# An antibody Fv against a Pseudomonas type II and III secretion system protein

Our target is a type II and III secretion system protein from Pseudomonas: MRWKIALLLLASASAASVQAADLKFSSAVDFTKMEVLLKDDQGANPDLVHLSVALAPAATERARAISLEALGQPLNLSINGQHISTGTVRSELGGELRITMSRSVAKRLLPTLID

We start from this Fv, with each chain numbered sequentially: VH: QVQLQESGPGLVKPSETLSLTCTVSGGRVIIFNYYLGWIRQPPGKGLEWIGSIDASESPYYNPSLKSRVTISVDTSKNQFSLKMNSMTAADTAVYYCAREEWLPDDFQSITAGNAIVYWGQGTLVTVSS VL: QSALTQPPSVSGAPGQRVAISCTGSSANDISNGYVHWYQQLPRTAPKLLIYGDDGRLSGVPDRFSGSQSGTSASLVITGLQPEDEADYFCQSYDSSLKVTVFGTGTKVTVL

In silico complex, binder last:
Amino acid sequence: MRWKIALLLLASASAASVQAADLKFSSAVDFTKMEVLLKDDQGANPDLVHLSVALAPAATERARAISLEALGQPLNLSINGQHISTGTVRSELGGELRITMSRSVAKRLLPTLID
Amino acid sequence: QVQLQESGPGLVKPSETLSLTCTVSGGRVIIFNYYLGWIRQPPGKGLEWIGSIDASESPYYNPSLKSRVTISVDTSKNQFSLKMNSMTAADTAVYYCAREEWLPDDFQSITAGNAIVYWGQGTLVTVSS
Amino acid sequence: QSALTQPPSVSGAPGQRVAISCTGSSANDISNGYVHWYQQLPRTAPKLLIYGDDGRLSGVPDRFSGSQSGTSASLVITGLQPEDEADYFCQSYDSSLKVTVFGTGTKVTVL
């Protein structure tokens, strides 16, 4: 126990200067609604895939807390173990998110959403 | 391709209500990734955002105008509308309808940072007694 | 009510570089927001050039570029052409007020 506490203090001191925080979701537990726009030739960037999600209450609170702590800082988004994107937190995250990704990221992510 | 066209009166009397309609062709007004907006520009001056409405028909208004503005959607006609009460000479402007889109390759809450991708041609509304 | 600050005008000869600044205020801090840029040719509607600070919309010449640093954003036009003479507006989102905010506008004069 004492050794793990000492290592955590050293790691947090050095990691705080360079490491982005993580926001991780499991779609089966954390998403109550999902919508995907796979193709829109009328969109300004037709090669992007758009995912809109509604979060379960516990996931909403987790997203809110993590985003407030990371405001103005990078945040890594992962869904079902797949890295989606890294973005600067610009405002508190709420119970509904819009998530934009490349087609290659979508190819890895989308099959996992149907489980 | 997608085109937006404003229609409505070019002249409004003081204290009356402005009613403008935007007709969208070549695309749908309701897709979850789009917001529908109104912007105005007084002659020779800058742009002012009036408000937007999302795919759930939830409106967002400029706080300085909120008390007198209503934005609504008519999906059956592929149109959306602006009503602005209590018009004054200061409201004389070119009014643009617009379709907004979230474009950054990123993630955000629903209300953040849309870009205005499609603009109508604009319609001059003059408020004159 | 608060607009983003832009210089009223900038000018350059054909082929030169011009830069347009877009600066937030204490009421409209852009350091945590995306900045978009619009070109408005005379007697026309604005059109989107740059989105998400530095993304160039398809069909926009690569002589247009955007950047953001802290509380300021910039649109740069290299190789200035006569057809670039227009008004340019930045736009951001104020998350505290939940409003879209435009810049005051910059007239670019060629020659």
């Amino acid at each position: 126990m004492r050794w793990k506490i000492a290592l955590l203090l050293l790691a947090s001191a050095s990691a705080a200067s360079v490491q982005a925080a993580d926001l991780k979701f499991s779609s089966a537990v954390d998403f109550t609604k999902m919508e995907v726009l796979l193709k829109d030739d009328q969109g300004a960037n037709p090669d992007l895939v758009h995912l809109s999600v509604a979060l379960a209450p516990a996931a909403t609170e987790r997203a809110r807390a993590i985003s407030l702590e990371a405001l103005g800082q990078p945040l890594n988004l992962s869904i079902n173990g797949q890295h989606i994107s890294t973005g600067t937190v610009r405002s508190e995250l709420g119970g509904e998110l819009r998530i934009t990704m490349s087609r290659s990221v979508a190819k890895r992510l989308l099959p996992t959403l149907i489980d | 391709q997608v085109q937006l066209q404003e229609s409505g009166p070019g002249l409004v009397k003081p204290s009356e209500t402005l009613s403008l309609t935007c007709t969208v062709s070549g695309g749908r007004v309701i897709i979850f990734n789009y917001y529908l907006g109104w912007i105005r520009q007084p002659p020779g001056k800058g742009l002012e955002w009036i408000g937007s409405i999302d795919a759930s028909e939830s409106p967002y208004y400029n706080p300085s105008l909120k008390s007198r503005v209503t934005i609504s959607v008519d999906t059956s006609k592929n149109q959306f509308s602006l009503k602005m009460n209590s018009m004054t000479a200061a409201d004389t402007a070119v009014y643009y309808c617009a379709r907004e889109e979230w474009l950054p390759d990123d993630f955000q809450s629903i209300t953040a940072g849309n870009a205005i991708v499609y603009w109508g041609q604009g319609t001059l509304v003059t408020v004159s007694s | 009510q608060s607009a983003l600050t832009q210089p009223p005008s900038v000018s350059g000869a054909p082929g030169q570089r011009v830069a347009i600044s877009c600066t937030g205020s204490s009421a409209n801090d852009i350091s945590n927001g995306y900045v978009h840029w619009y070109q408005q040719l005379p007697r026309t509607a604005p059109k989107l050039l740059i989105y998400g600070d530095d993304g160039r919309l398809s069909g926009v010449p690569d002589r247009f570029s955007g950047s953001q640093s802290g509380t300021s954003a910039s649109l740069v036009i290299t190789g200035l052409q006569p057809e670039d003479e227009a008004d340019y507006f930045c736009q951001s989102y104020d998350s505290s007020l939940k409003v879209t905010v435009f810049g005051t506008g910059t007239k670019v004069t060629v020659l």

All structures and binding changes here are computed predictions, not laboratory measurements.

## CDR-H3 and neighbouring CDR-L1

Let's begin with H:F107V+L:Y34V, where H: and L: mark the heavy and light chains, and target residues go unprefixed. H:F107, in CDR-H3, rests against hydrophobic L75, L77, L93 and I99, while L:Y34, in CDR-L1, leans on R90. This mutant likely binds on par with the reference, our best design so far, so we keep the starting sequence.

Yet H:V107 finds no steady partner, L:V34 only grazes R90, and the pose shifts, breaking backbone hydrogen bonds to R98 and T100. New packing by H:Y35, H:E101 and H:P104 may compensate.

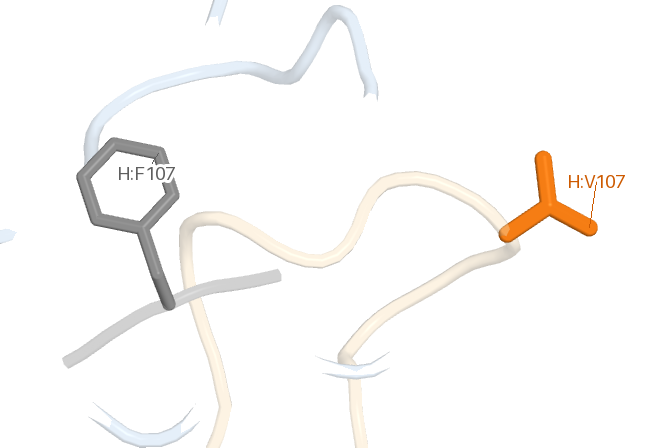
Here is H:F107V, with the old binder laid onto the new pose; close-ups show old side chains gray, new ones orange and any target residues blue. Each close-up shows one of several predicted models, with close polar atoms joined by dashes; only those that persist from model to model count as bonds in the text.

Now take H:A112P, at a CDR-H3 position with no consistent target contact. Predicted affinity goes up, and this becomes the reference. Proline makes no steady contact either, although H:E101 gains packing against A44. Perhaps its ring restrains the loop in a useful shape.

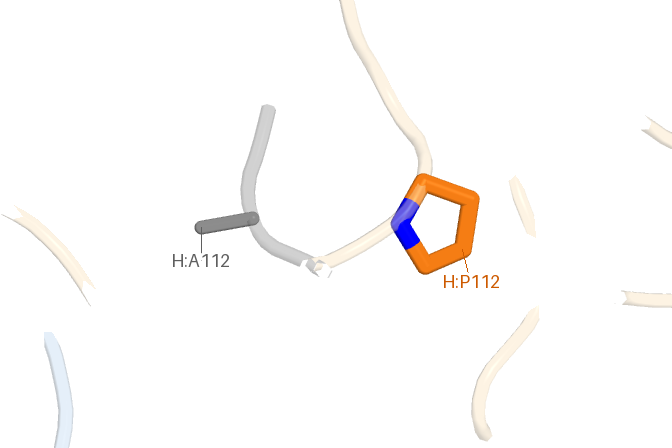
We see H:A112P, with the old binder laid onto the new pose.

H:L103I moves the branch point of a CDR-H3 side chain that touches A44. Against the reference, it likely loses on binding by a wide margin. Isoleucine still reaches A44, but the pose shifts: despite some new contacts, H:D106 loses its backbone bond to T100, and H:F107 leaves L93. Branching beside the backbone may distort the loop.

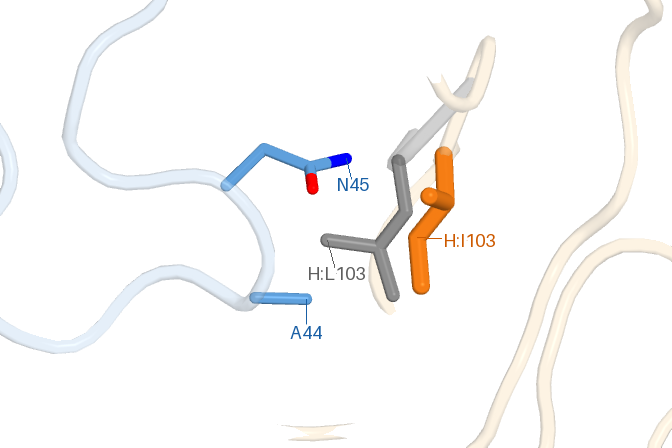
This is H:L103I beside target A44 and N45.

H:V117L lengthens another CDR-H3 residue lying against A44. This binder is predicted to be a weaker hit than the reference. Leucine touches both G43 and A44, so the contacts don't explain the drop.

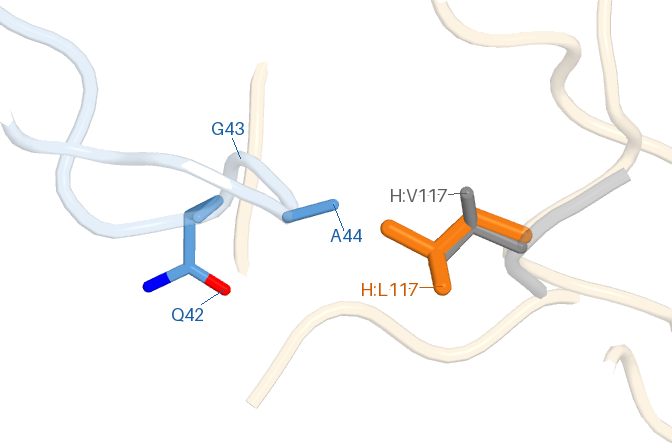
H:V117L appears with target Q42, G43 and A44.

On the light chain, L:Y34E puts an acid where the tyrosine ring meets R90. That likely makes a poorer binder than the reference. Glutamate does form a salt bridge with R90, but L:G33 loses its backbone hydrogen bond to that arginine. The charge pair may not repay that loss and the cost of shedding water.

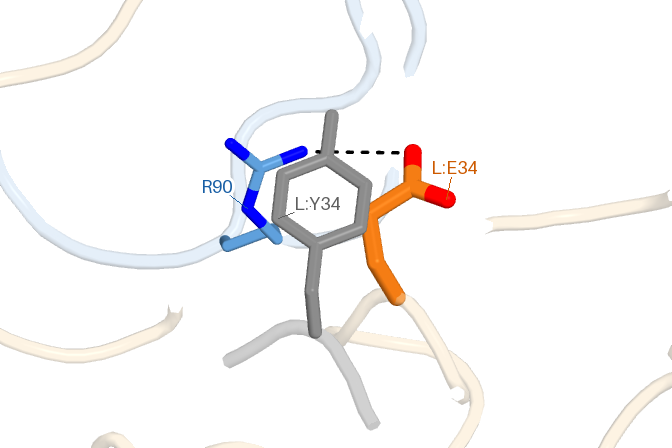
Here is L:Y34E next to target R90.

Back in CDR-H3, consider H:E101W+H:F107L. H:E101 lies against G43 and A44 and hydrogen-bonds to the A44 backbone; H:F107 occupies its hydrophobic patch. Predicted affinity falls far below the reference. No reliable pose emerges, so we can't read new contacts or divide the blame.

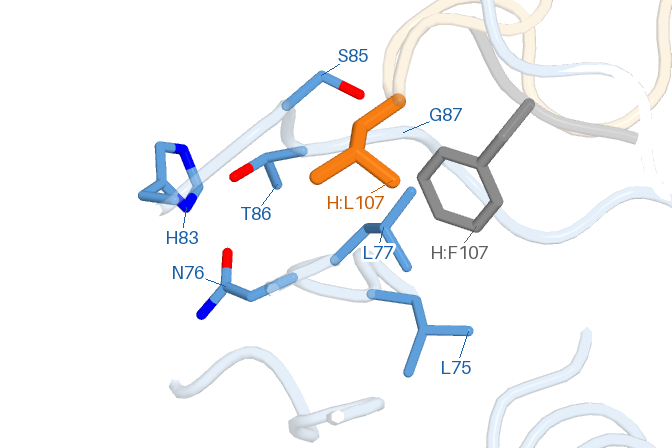
H:F107L is laid onto the earlier pose, near target L75, L77, S85 and G87.

H:T111S removes a methyl group from a CDR-H3 residue that hydrogen-bonds to R98 through both backbone and side chain. Against the reference, it likely ties on binding, and we keep threonine. Serine only brushes R98, suggesting those bonds are dispensable while other loop residues hold the arginine.

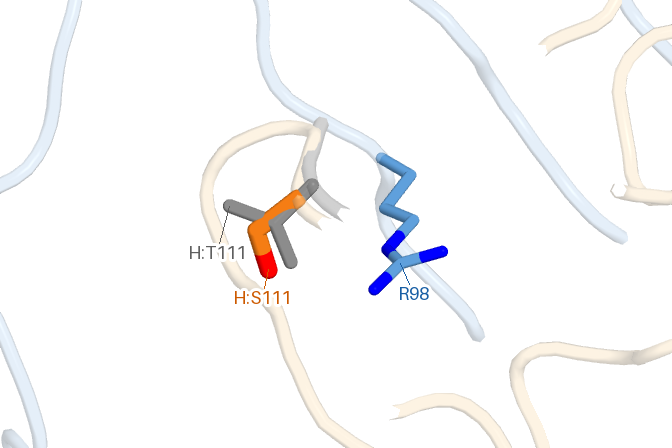
We see H:T111S with target R98.

What about H:F107G, which deletes the side chain contacting L75, L77, L93 and I99? We get a far weaker predicted hit than the reference. Glycine merely skims S85, T86 and G87, the pose moves, and hydrogen bonds to the backbone of G94, R98 and T100 disappear. The ring probably helps position the loop, though the earlier valine double mutant suggests another arrangement can sometimes compensate.

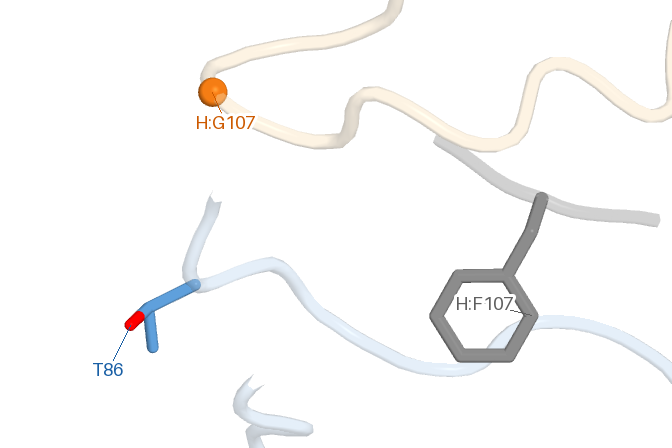
H:F107G appears near target T86, with the old binder laid onto the new pose.

## CDR-H1 and CDR-H3

H:G27N adds an amide in CDR-H1, where glycine scarcely reaches Q42. The mutant is likely on par with the reference as a binder, so glycine stays. Asparagine gains a hydrogen bond to Q42, which may simply replace bonds to water.

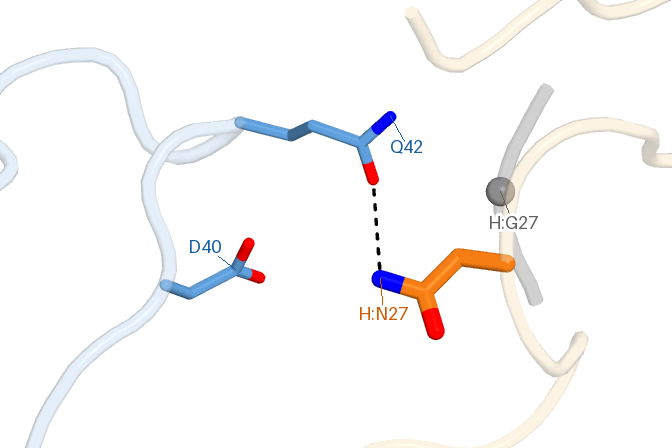
This is H:G27N beside target D40 and Q42.

H:E101A+H:F107S shrinks two CDR-H3 residues, the first touching G43 and A44, the second the hydrophobic patch. Computed affinity drops steeply from the reference. There is no trustworthy pose to inspect. Alanine cannot make glutamate's side-chain hydrogen bond, and polar serine seems ill suited to a greasy surface, but this pair isolates neither effect.

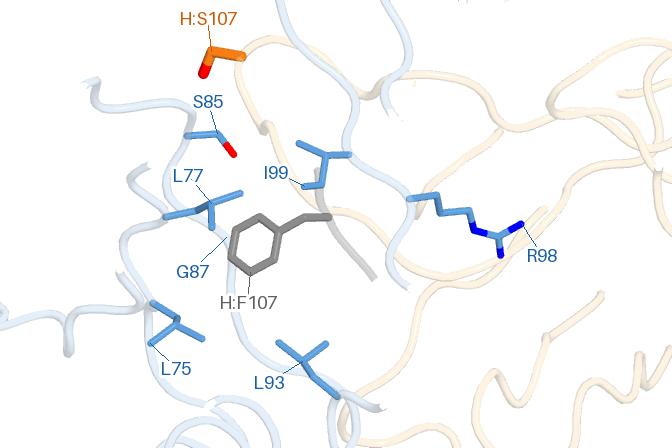
H:F107S is laid onto the earlier pose, near target L75, L77, L93 and I99.

Now consider H:F32I in CDR-H1, where the ring lies across E35, L37, H50, L51 and S52. Against the reference, this substitution likely wins on binding, and we carry it forward alongside H:A112P. Isoleucine contacts E35, V36, L37 and H50, and neighbouring H:N33 gains a hydrogen bond to H50. A smaller hydrophobic group may let the loop settle better against these strands.

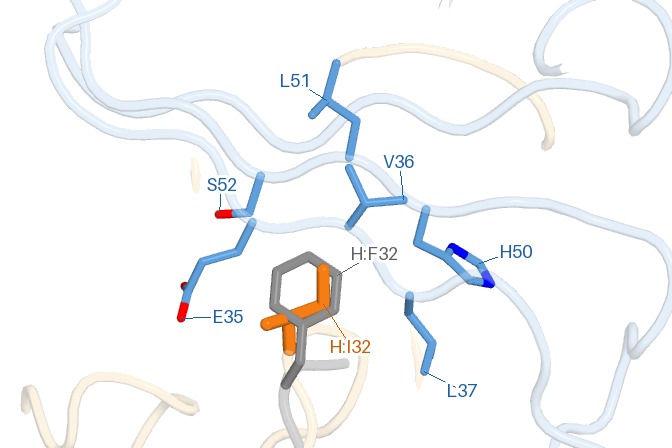
H:F32I sits among target E35, V36, L37, H50, L51 and S52.

## CDR-L1 beside R90

L:S31T+L:N32G changes two residues that make only glancing contact with R90. This binder is predicted to be a stronger hit than the reference, and takes its place. Both new residues still just graze R90, with L:G32 also brushing S91. The contacts don't explain the gain, and we can't credit either substitution alone.

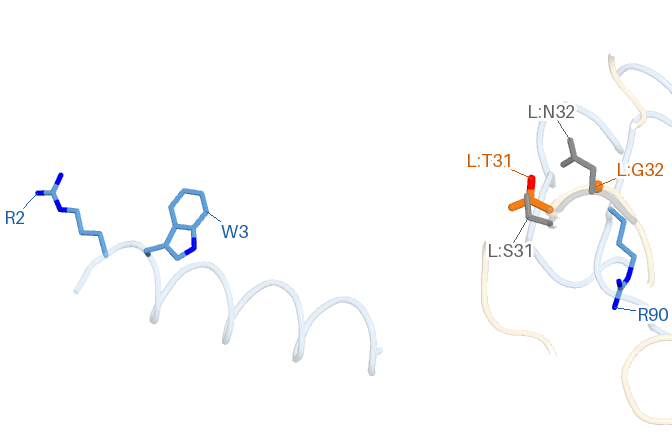
Here is L:S31T+L:N32G with target R2, W3 and R90.

## CDR-H3 at the hydrophobic patch

On this updated background we revisit H:F107G, again taking the ring away from L75, L77, L93 and I99. It is likely a much poorer binder than the reference. Glycine hardly touches S85, T100 and M101, the pose shifts, and the loop loses backbone hydrogen bonds to N45 and T100. Even H:I32 leaves H50, suggesting the disturbance spreads beyond CDR-H3.

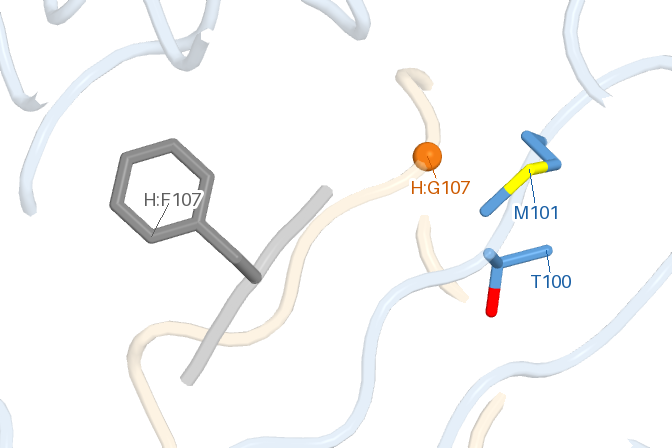
H:F107G appears near target T100 and M101, with the old binder laid onto the new pose.

H:F107L, this time alone, swaps the ring on that same patch for an aliphatic side chain. Predicted affinity is sharply down from the reference. Leucine keeps L77 and L93 and adds L97, but misses L75 and I99. Elsewhere, H:I32 loses its packing on H50, H:N33 its bond to H50, and H:L103 its bond to N45. Hydrophobicity alone seems insufficient to preserve this pose; the ring's breadth probably matters.

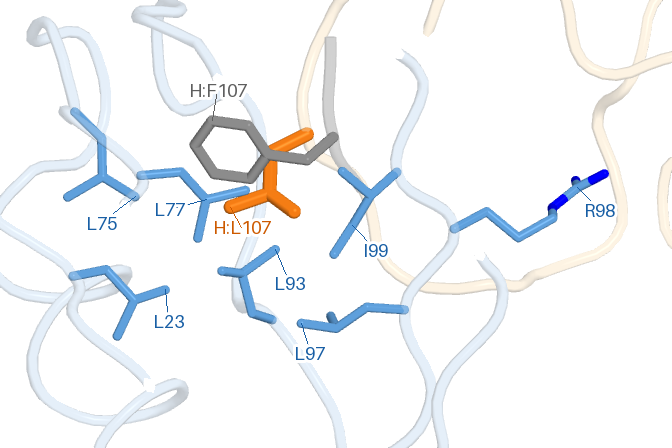
We see H:F107L among target L75, L77, L93, L97 and I99.

## The whole interface

Our best design carries H:F32I+H:A112P+L:S31T+L:N32G. Its interface is confidently modelled, and it is predicted to bind far better than the start.

Here is its sequence: VH: QVQLQESGPGLVKPSETLSLTCTVSGGRVIIINYYLGWIRQPPGKGLEWIGSIDASESPYYNPSLKSRVTISVDTSKNQFSLKMNSMTAADTAVYYCAREEWLPDDFQSITPGNAIVYWGQGTLVTVSS VL: QSALTQPPSVSGAPGQRVAISCTGSSANDITGGYVHWYQQLPRTAPKLLIYGDDGRLSGVPDRFSGSQSGTSASLVITGLQPEDEADYFCQSYDSSLKVTVFGTGTKVTVL

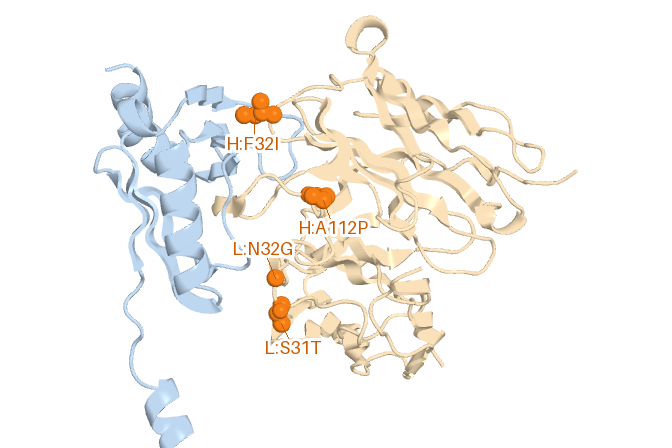
The whole complex shows the target in pale blue, the binder in pale orange and the substituted side chains as orange spheres.

So what does this target want? The predictions favor a CDR-H3 that pairs backbone to backbone with a target strand, H:D106, H:Q108 and H:I110 meeting T100, R98 and E96. They favor phenylalanine at H:107, covering L75, L77, L93 and I99. Every mutant replacing it fares far worse, except H:F107V+L:Y34V, which ties in a shifted pose.

Around that core, they favor proline at H:112, and leucine at H:103 and valine at H:117 against A44. H:E101 bonds to the A44 backbone, though it is never changed alone. In CDR-H1, they favor compact, hydrophobic isoleucine at H:32. Near R90, they favor L:T31 and L:G32 together, retaining the L:G33 backbone bond, the L:Y34 ring and the L:D53 salt bridge.

They advise against glycine or leucine at H:107, isoleucine at H:103, leucine at H:117 and glutamate at L:34. And be wary of judging by added contacts: neither the hydrogen bond from H:N27 nor the salt bridge from L:E34 improves predicted binding.